Side-chain chemistry of a nanobody against the fission yeast protein C22F3.15

How does a binder get a grip on a helical surface crowded with charge? That was the problem posed by this site on the uncharacterized protein C22F3.15 from Schizosaccharomyces pombe. Glutamates, an aspartate and arginines lay among a few hydrophobic side chains, and covering a charged group is costly unless something replaces the water it loses.

The target sequence: MYNTYAIIVHVSKLRNSHLFANASAIPNLQAVIRKKLLDSMKSRQKDVASTLKVFLSEIEYANKSSKPVTTDLDVLRVLKKNIKKRKQAIEQFRKAERLDLAEKEESQIQTLRQFLPEHASNI

The starting binder, a nanobody of 126 residues: QVQLVETGGGLVQPGGSLRLSCTASGFPISKLSLRWVRQAPGKGLEWLSGILKLEIVPTYADSVKGRFTISRDNAKNTLYLQMNSLQPDDTAVYFCAAYRSAGGGSGSGSSGRDYWGQGTQVTVSS

Structure prediction before any mutation:
Amino acid sequence: MYNTYAIIVHVSKLRNSHLFANASAIPNLQAVIRKKLLDSMKSRQKDVASTLKVFLSEIEYANKSSKPVTTDLDVLRVLKKNIKKRKQAIEQFRKAERLDLAEKEESQIQTLRQFLPEHASNI
Amino acid sequence: QVQLVETGGGLVQPGGSLRLSCTASGFPISKLSLRWVRQAPGKGLEWLSGILKLEIVPTYADSVKGRFTISRDNAKNTLYLQMNSLQPDDTAVYFCAAYRSAGGGSGSGSSGRDYWGQGTQVTVSS
């Protein structure tokens, strides 16, 4: 029995719902993101779809490197890094008086942060 | 179209606190990127703090970081600036400003519009 607390906290929430059988009991985060991409294309949310396509492309690129992205924890690491880089870009766009570009970065953060554990409740 | 009205200014002693309000009309504040700017006597505009429309990245100038807090209440359509540990150098007219993107959606944000309130006077003096 493993005891990696961050993973166990997420899994323990799924364990409390084990009464519904174990089919798809542990979500595949990359599959959840891909489903959101397909849904955004059907609803013509082009900016959301573009953001998710770019993110999934980064995962595919990383899988060709020496540090492949294979677990949900790996996907969360890339997600948090992406959000941090976008926060830094917002600061630069604000200093350049480009609030239009700062708003675009913020919208992309909103799209990505919904897949973080504390924000995943809205699917 | 968008109108901004600042209130809550006044006279306060050094070390005191004050909360400014900026009430918007004609447009939901939740769809605006907002900031506070001040102008001290005989000086230019100084950006103090800003919050983009999703409230994800509140930012502060180094001169006010730790003393000032920006927030908004979408239900009241109001932006706030909580100012603590006020000093005589904080004496200025304080302005609320809002950026509204053009609404075309696809990236002509350079055609967005700025809106400014008339300002509220804050005086820090014994």

All structures and binding effects described here were computed, not measured. Residues are numbered sequentially along each chain, without an antibody numbering scheme.

At the start, the binder's CDR2 loop placed Leu52 against target Ile90, Ala102 and Glu106, while the backbone of binder residues 54 to 56 hydrogen bonded to that same glutamate. Target Glu103 met binder Ser33 from CDR1, Lys53 from CDR2 and Tyr99 from CDR3. The binder's framework added Trp47, which lay against target Arg94. Each step was made on the best design so far.

1. The predicted affinity of E55G+I56S+S111R+R113K came out behind that of the starting design. Binder Ile56 had rested on target Glu106, Ile109, Gln110 and Arg113, whereas serine hydrogen bonded to target Arg94 instead. Binder positions 55 and 56 both lost their backbone bonds to Glu106. The binder's new Arg111 formed a salt bridge with target Asp100, and its Lys113 found no lasting partner. The CDR2 losses may have outweighed the gains, but no single edit could be blamed.

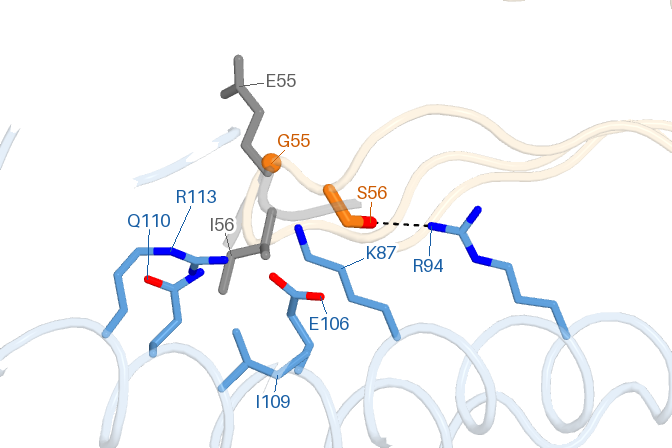
I56S and E55G near target Arg94, Glu106, Ile109, Gln110 and Arg113, with old side chains in gray, new ones in orange and target residues in blue. Dashes in these pictures mark polar contacts in a single prediction; the text counts only contacts that most of the models share.

2. In the modelled complex, G107Q bound about as favorably as the starting design. Binder Gly107, in CDR3, had only grazed target Lys104, and glutamine made no stable contact. Its amide probably stayed in water, and the edit was not kept.

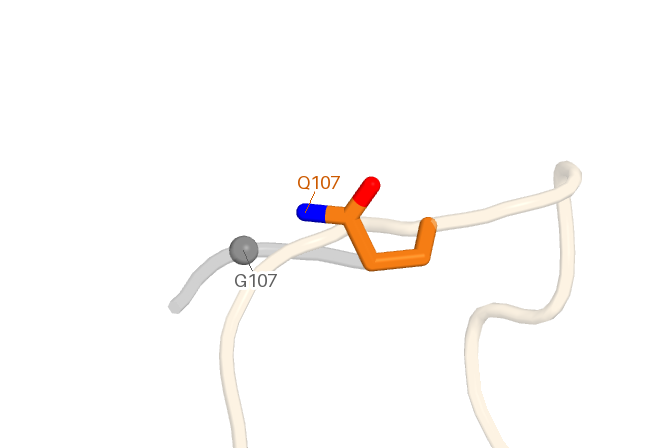
G107Q, with the old binder laid onto the new pose.

3. The T59I change hurt predicted binding. Binder Thr59, in CDR2, had brushed target Glu91 and Arg94, and isoleucine packed against both and against Ile90. Binder Arg35 also came near the like-charged target Arg94. That repulsion, or the covering of charged residues with hydrocarbon, may have cost more than the packing returned.

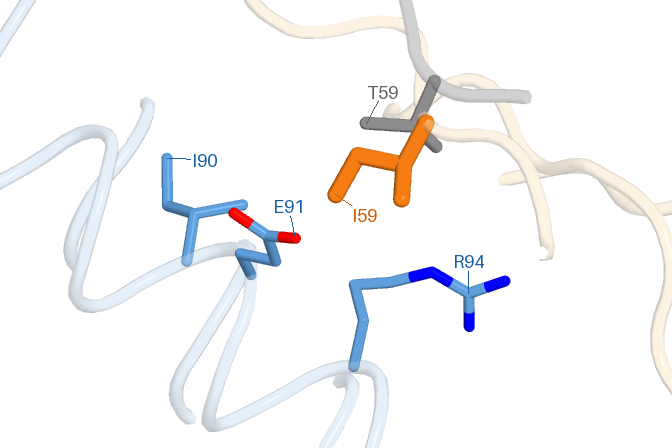
T59I beside target Ile90, Glu91 and Arg94.

4. For L52S, predicted affinity was compromised. Binder Leu52 had covered target Ile90, Ala102 and Glu106, and with serine the complex could not be modelled reliably. A small polar side chain was presumably a poor match for this partly hydrophobic patch.

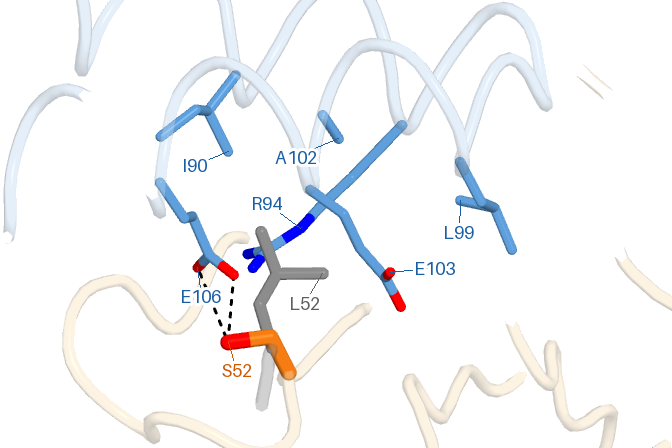
L52S among target residues including Ile90, Ala102 and Glu106.

5. With L54Y, computed binding deteriorated relative to the starting design. Binder Leu54 had leaned on target Glu106 and Gln110 while its backbone bonded to the glutamate. The variant had no dependable placement, so it remained only an inference that the bulky ring disturbed the loop's fit.

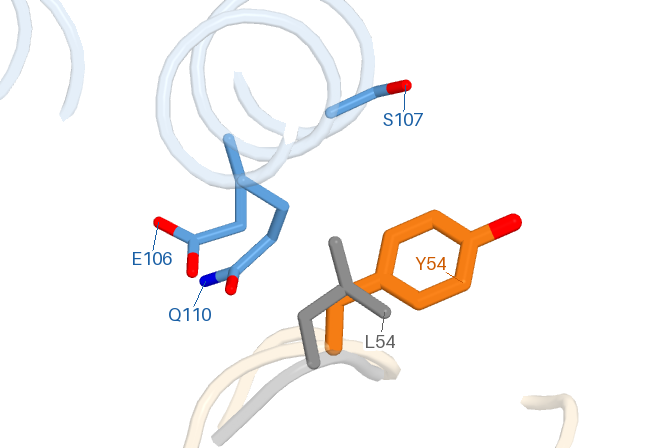
L54Y beside target Glu106, Ser107 and Gln110.

6. The computed verdict on K53H was an impaired binder. Binder Lys53 had packed against target Glu103 and formed a salt bridge with it, but histidine scarcely reached it. Nearby, binder Leu52 lost its packing with target Ile90, and binder Leu54 with target Glu106. Being shorter and mostly uncharged at neutral pH, histidine probably could not replace lysine's reach and charge.

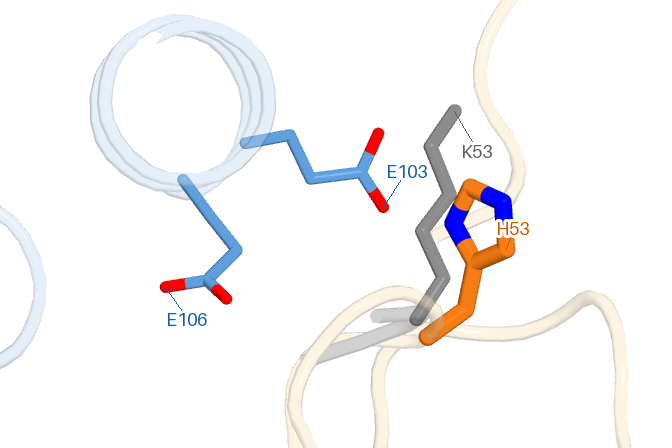
K53H beside target Glu103 and Glu106.

7. Set against the starting design, S110G probably came out behind in predicted affinity. Serine and glycine at this CDR3 position both made only glancing contact with target Asp100. Binder Tyr99 lost its packing on that aspartate, suggesting an indirect effect, though the local contacts explained little.

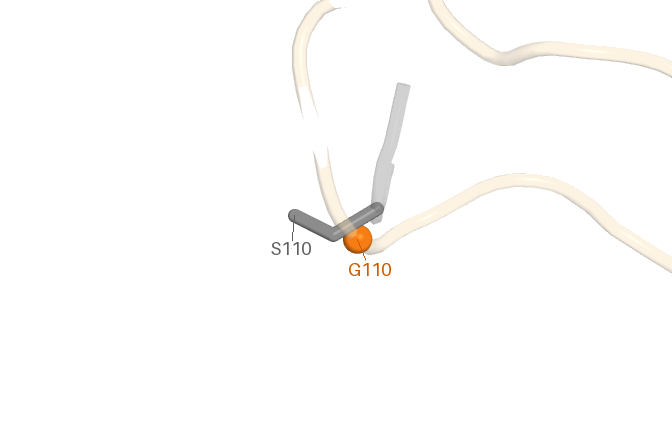
S110G in the binder's CDR3.

8. Modelled with the target, S33T+I56S+R100L+S106G bound less favorably than the starting design. Binder Ser33 had hydrogen bonded to target Glu103 and binder Ile56 had packed along the helix, while binder Arg100 and Ser106 had no regular partners. No trustworthy arrangement emerged. Crowding at position 33 or lost bulk at 56 was plausible, but the effects could not be separated.

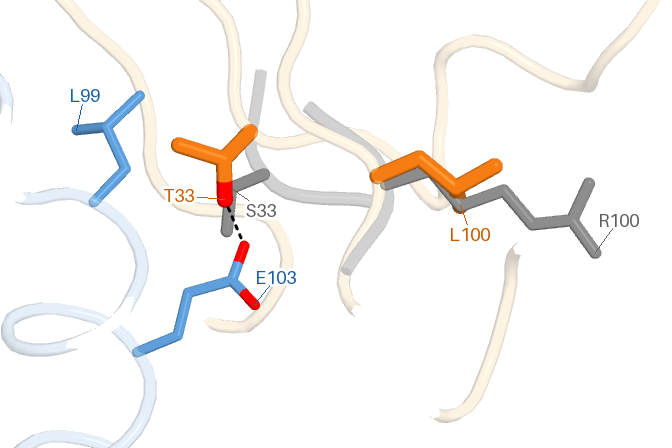
S33T and R100L with target Leu99 and Glu103.

9. The G107D change was roughly neutral for predicted binding. The binder glycine's faint touch on target Lys104 gave way to no persistent contact, so aspartate did not pair with the nearby positive charge. Like glutamine, it seemed to have little to do here, and the starting design remained the best so far.

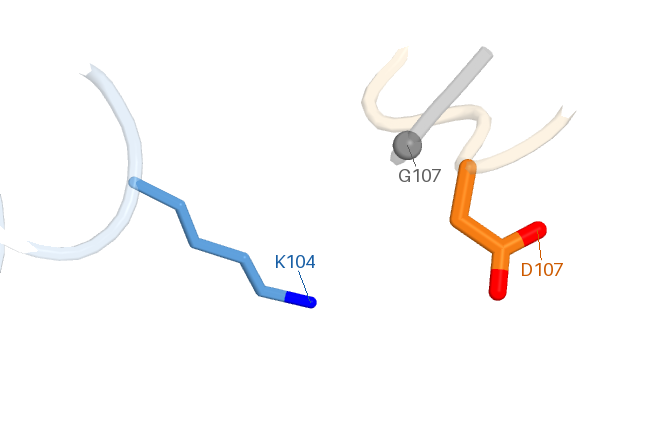
G107D near target Lys104.

10. For I56L, predicted affinity was improved, and this variant became the best design so far. Binder Ile56 had bonded through its backbone to target Glu106 and packed against that residue, Ile109, Gln110 and Arg113, yet leucine held no steady contact. Packing on Glu106 also passed from binder Leu54 to binder Glu55. The contacts did not explain the gain. Leucine branches farther from the backbone than isoleucine, which may have let the loop sit differently.

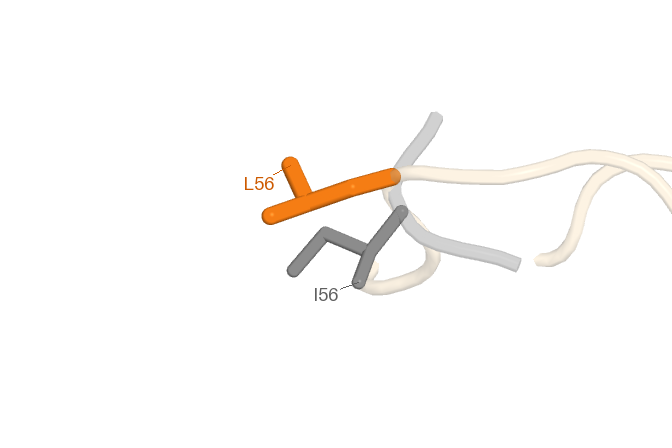
I56L, with the old binder superimposed on the new pose.

11. With L52T, predicted binding deteriorated sharply against the best design so far. In that design, binder Leu52 had touched target Ile90, Arg94, Ala102 and Glu106, but the threonine variant could not be placed with confidence. As with serine, the likely trouble was a side chain too short and polar to cover the patch.

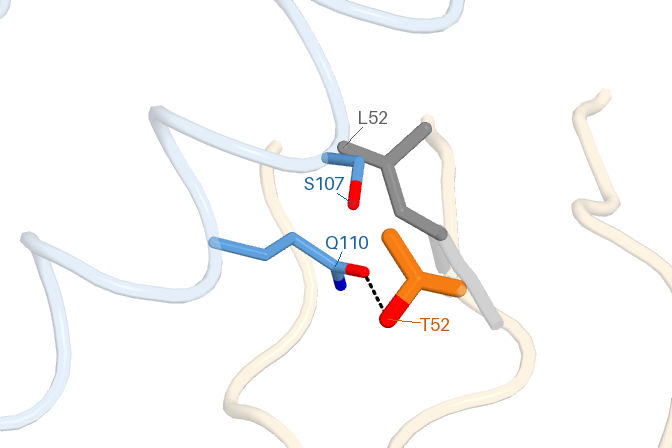
L52T with target Ser107 and Gln110, the old binder laid onto the new pose.

12. The prediction for G50D was a severely impaired binder. Binder Gly50, in CDR2, had lightly touched target Arg94, and the aspartate variant yielded no reliable complex. An acid beside an arginine can form a salt bridge, but there may have been no room here for a side chain, especially one needing hydration.

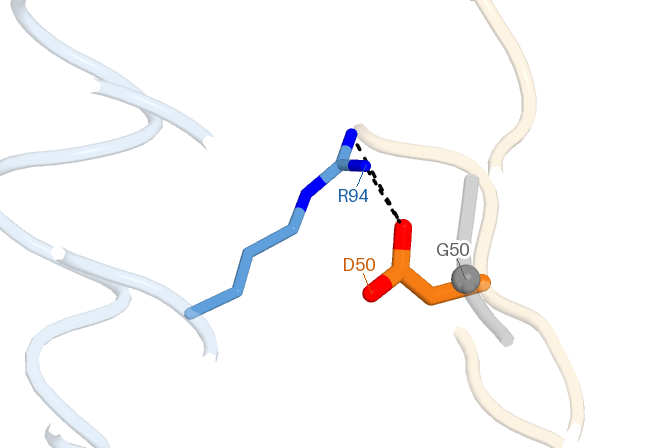
G50D beside target Arg94.

13. The computed affinity of G109D came out about even with the best design so far. Binder Gly109, in CDR3, had skimmed target Asp100, and the edit put two negative charges close together. Binder Lys53 lost its salt bridge to target Glu103 and binder Leu52 its packing on target Glu106, while the backbone of binder Gly105 gained a hydrogen bond to target Ser107. These shifts did not clearly account for the tie, and the edit was left behind.

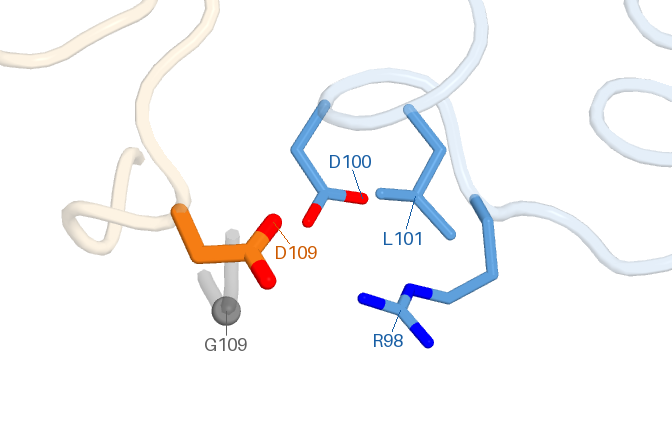
G109D near target Arg98, Asp100 and Leu101.

14. In the modelled complex, G107Q, now added to I56L, bound about as favorably as the best design so far. This time the glycine's slight contact with target Lys104 was replaced by a hydrogen bond to target Asp47, and binder Ser106 bonded to Lys104. Such bonds may merely have replaced bonds to water. The edit was again set aside.

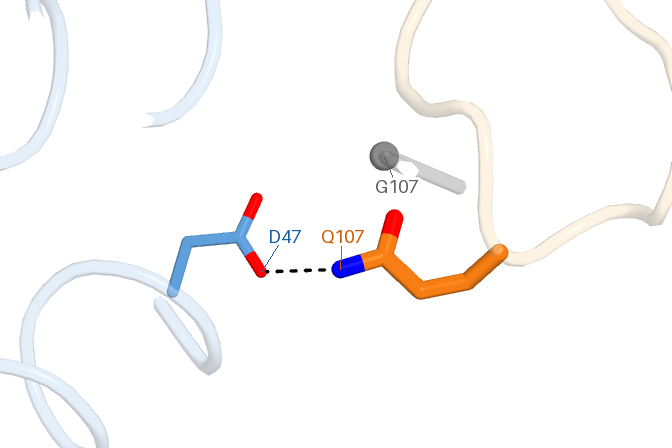
G107Q with target Asp47, the old binder superimposed on the new pose.

15. The S33H+L54Y+Y99F+S110N combination greatly hurt predicted binding. Histidine replaced the small binder serine that had bonded to target Glu103, and phenylalanine removed the hydroxyl from binder Tyr99, which had lain across target Leu99, Asp100 and Glu103. Binder Leu54 had rested on target Ser107, and binder Ser110 had grazed Asp100. Without a credible structure the cause stayed open, although L54Y alone had already been unfavorable.

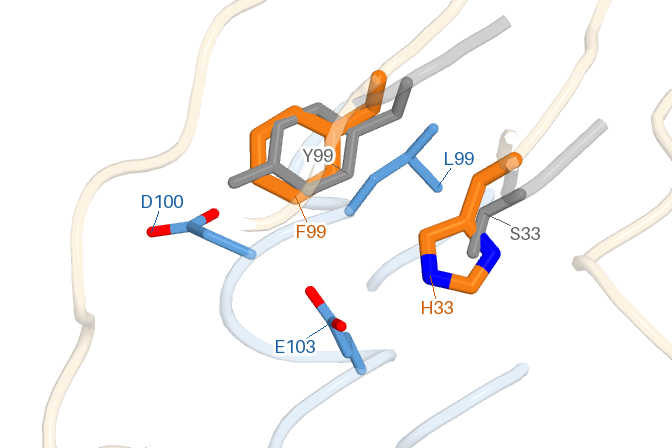
Y99F and S33H beside target Leu99, Asp100 and Glu103.

16. For S33N+T59D+Y99R+G105Y, expected affinity was heavily compromised. Binder Ser33 and Thr59 had hydrogen bonded to target Glu103 and Arg94 respectively, binder Tyr99 had supplied aromatic packing, and binder Gly105 had been free of lasting contact. The variant's position on the target was uncertain. Disturbing several contacts together may have been too much.

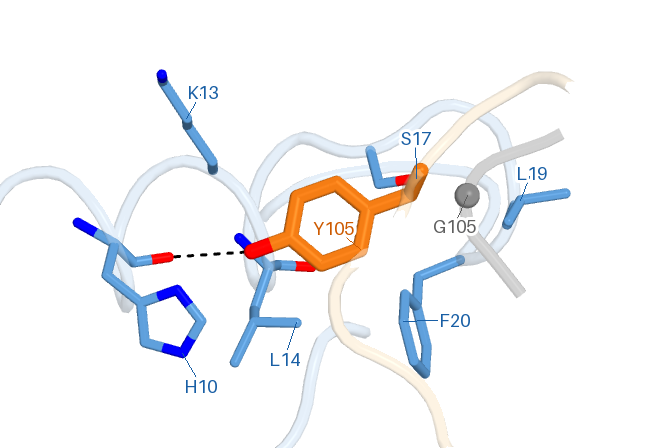
G105Y near target His10, Lys13, Leu14 and Phe20, with the old binder laid onto the new pose.

17. With S33N+I51E+E55R+Y99S, modelled binding fell far below that of the best design so far. Binder Ile51 had just reached target Arg94, while binder Glu55 had formed a salt bridge with it and lain close to target Glu106. No convincing pose remained. The altered CDR2 charges could have been responsible, as could the replacement of binder Ser33 and Tyr99 around target Glu103.

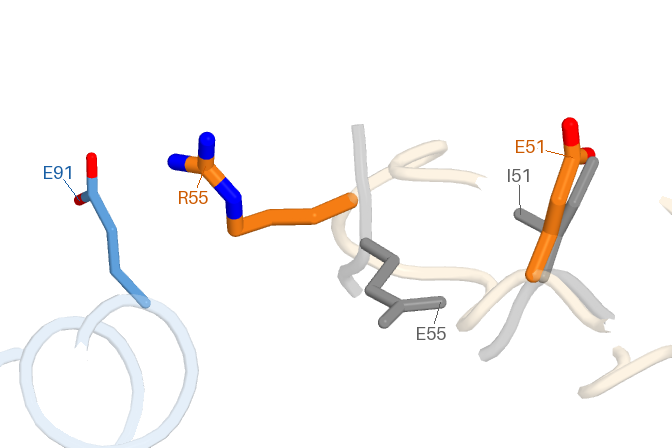
E55R and I51E with target Glu91, the old binder overlaid on the new pose.

18. The computed verdict on E55G was a greatly improved binder, and the edit joined I56L in the best design so far. Despite its salt bridge to target Arg94, binder Glu55 had pressed a negative charge against target Glu106. With glycine, the backbone of binder residues 53, 54 and 55 hydrogen bonded to Glu106, and Leu54 packed on it again. Relief of repulsion and this backbone grip apparently outweighed the losses, which included a salt bridge from binder Arg35 to target Glu97. The same edit had featured in the unfavorable first step, but there it came with three others, including serine at position 56.

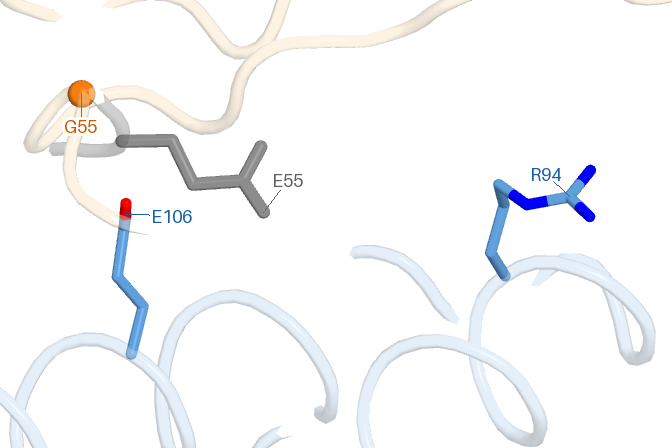
E55G with target Arg94 and Glu106.

19. The predicted affinity of P58K+S106G+S110G+S111R came out slightly ahead of the best design so far, and all four edits were kept. None of these binder positions, 58 in CDR2 and the rest in CDR3, steadily touched the target before or after. Binder Val57 gained a backbone hydrogen bond to target Glu106 and left target Lys87, while binder Leu56 left target Ile109. Removing the neighboring proline may have freed the backbone, but no variant isolated that edit.

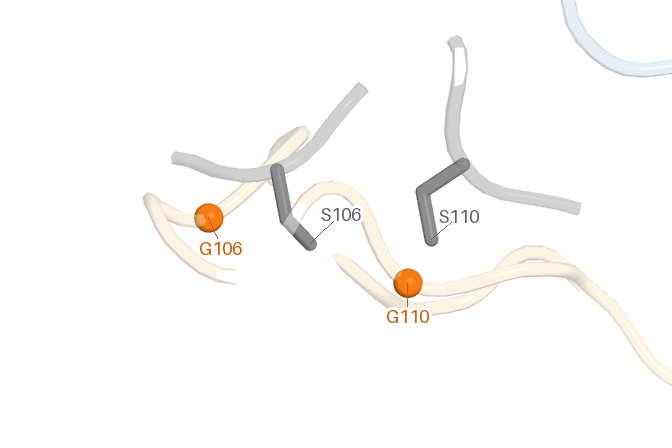
S106G and S110G in the binder's CDR3.

The best design overall carried E55G+I56L+P58K+S106G+S110G+S111R. It was predicted to bind far better than the start, with a confidently modelled interface.

Its sequence: QVQLVETGGGLVQPGGSLRLSCTASGFPISKLSLRWVRQAPGKGLEWLSGILKLGLVKTYADSVKGRFTISRDNAKNTLYLQMNSLQPDDTAVYFCAAYRSAGGGGGSGGRGRDYWGQGTQVTVSS

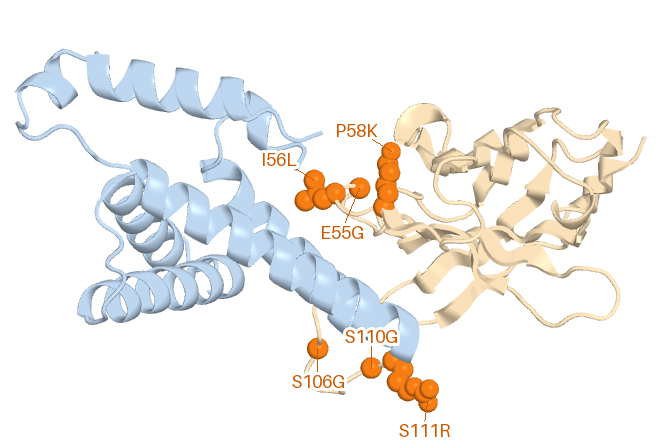
The whole final complex, with the target in pale blue, the binder in pale orange and side chains that differ from the start as orange spheres.

So what did this target want from a binder? The predictions favored meeting target Glu106 with backbone hydrogen bonds from binder residues 53 to 57, with glycine in place of an acid at 55. Around that grip they favored aliphatic side chains. Binder Leu52 covered target Ile90 and Ala102, binder Leu54 lay on target Ser107 and Gln110, and binder Leu56 reached target Gln110 and Arg113.

At target Glu103, the favored design offered a long, positive Lys53, a small hydrogen-bonding Ser33 and an aromatic Tyr99, although the last two were only ever changed alongside other edits. Binder Trp47 and Val57 added packing on target Arg94 and Ile90 respectively, and were never varied.

The predictions argued against small polar residues at binder position 52, aspartate at 50, histidine at 53, tyrosine at 54 and isoleucine at 59. Adding polar or acidic side chains at binder positions 107 and 109 brought no predicted benefit.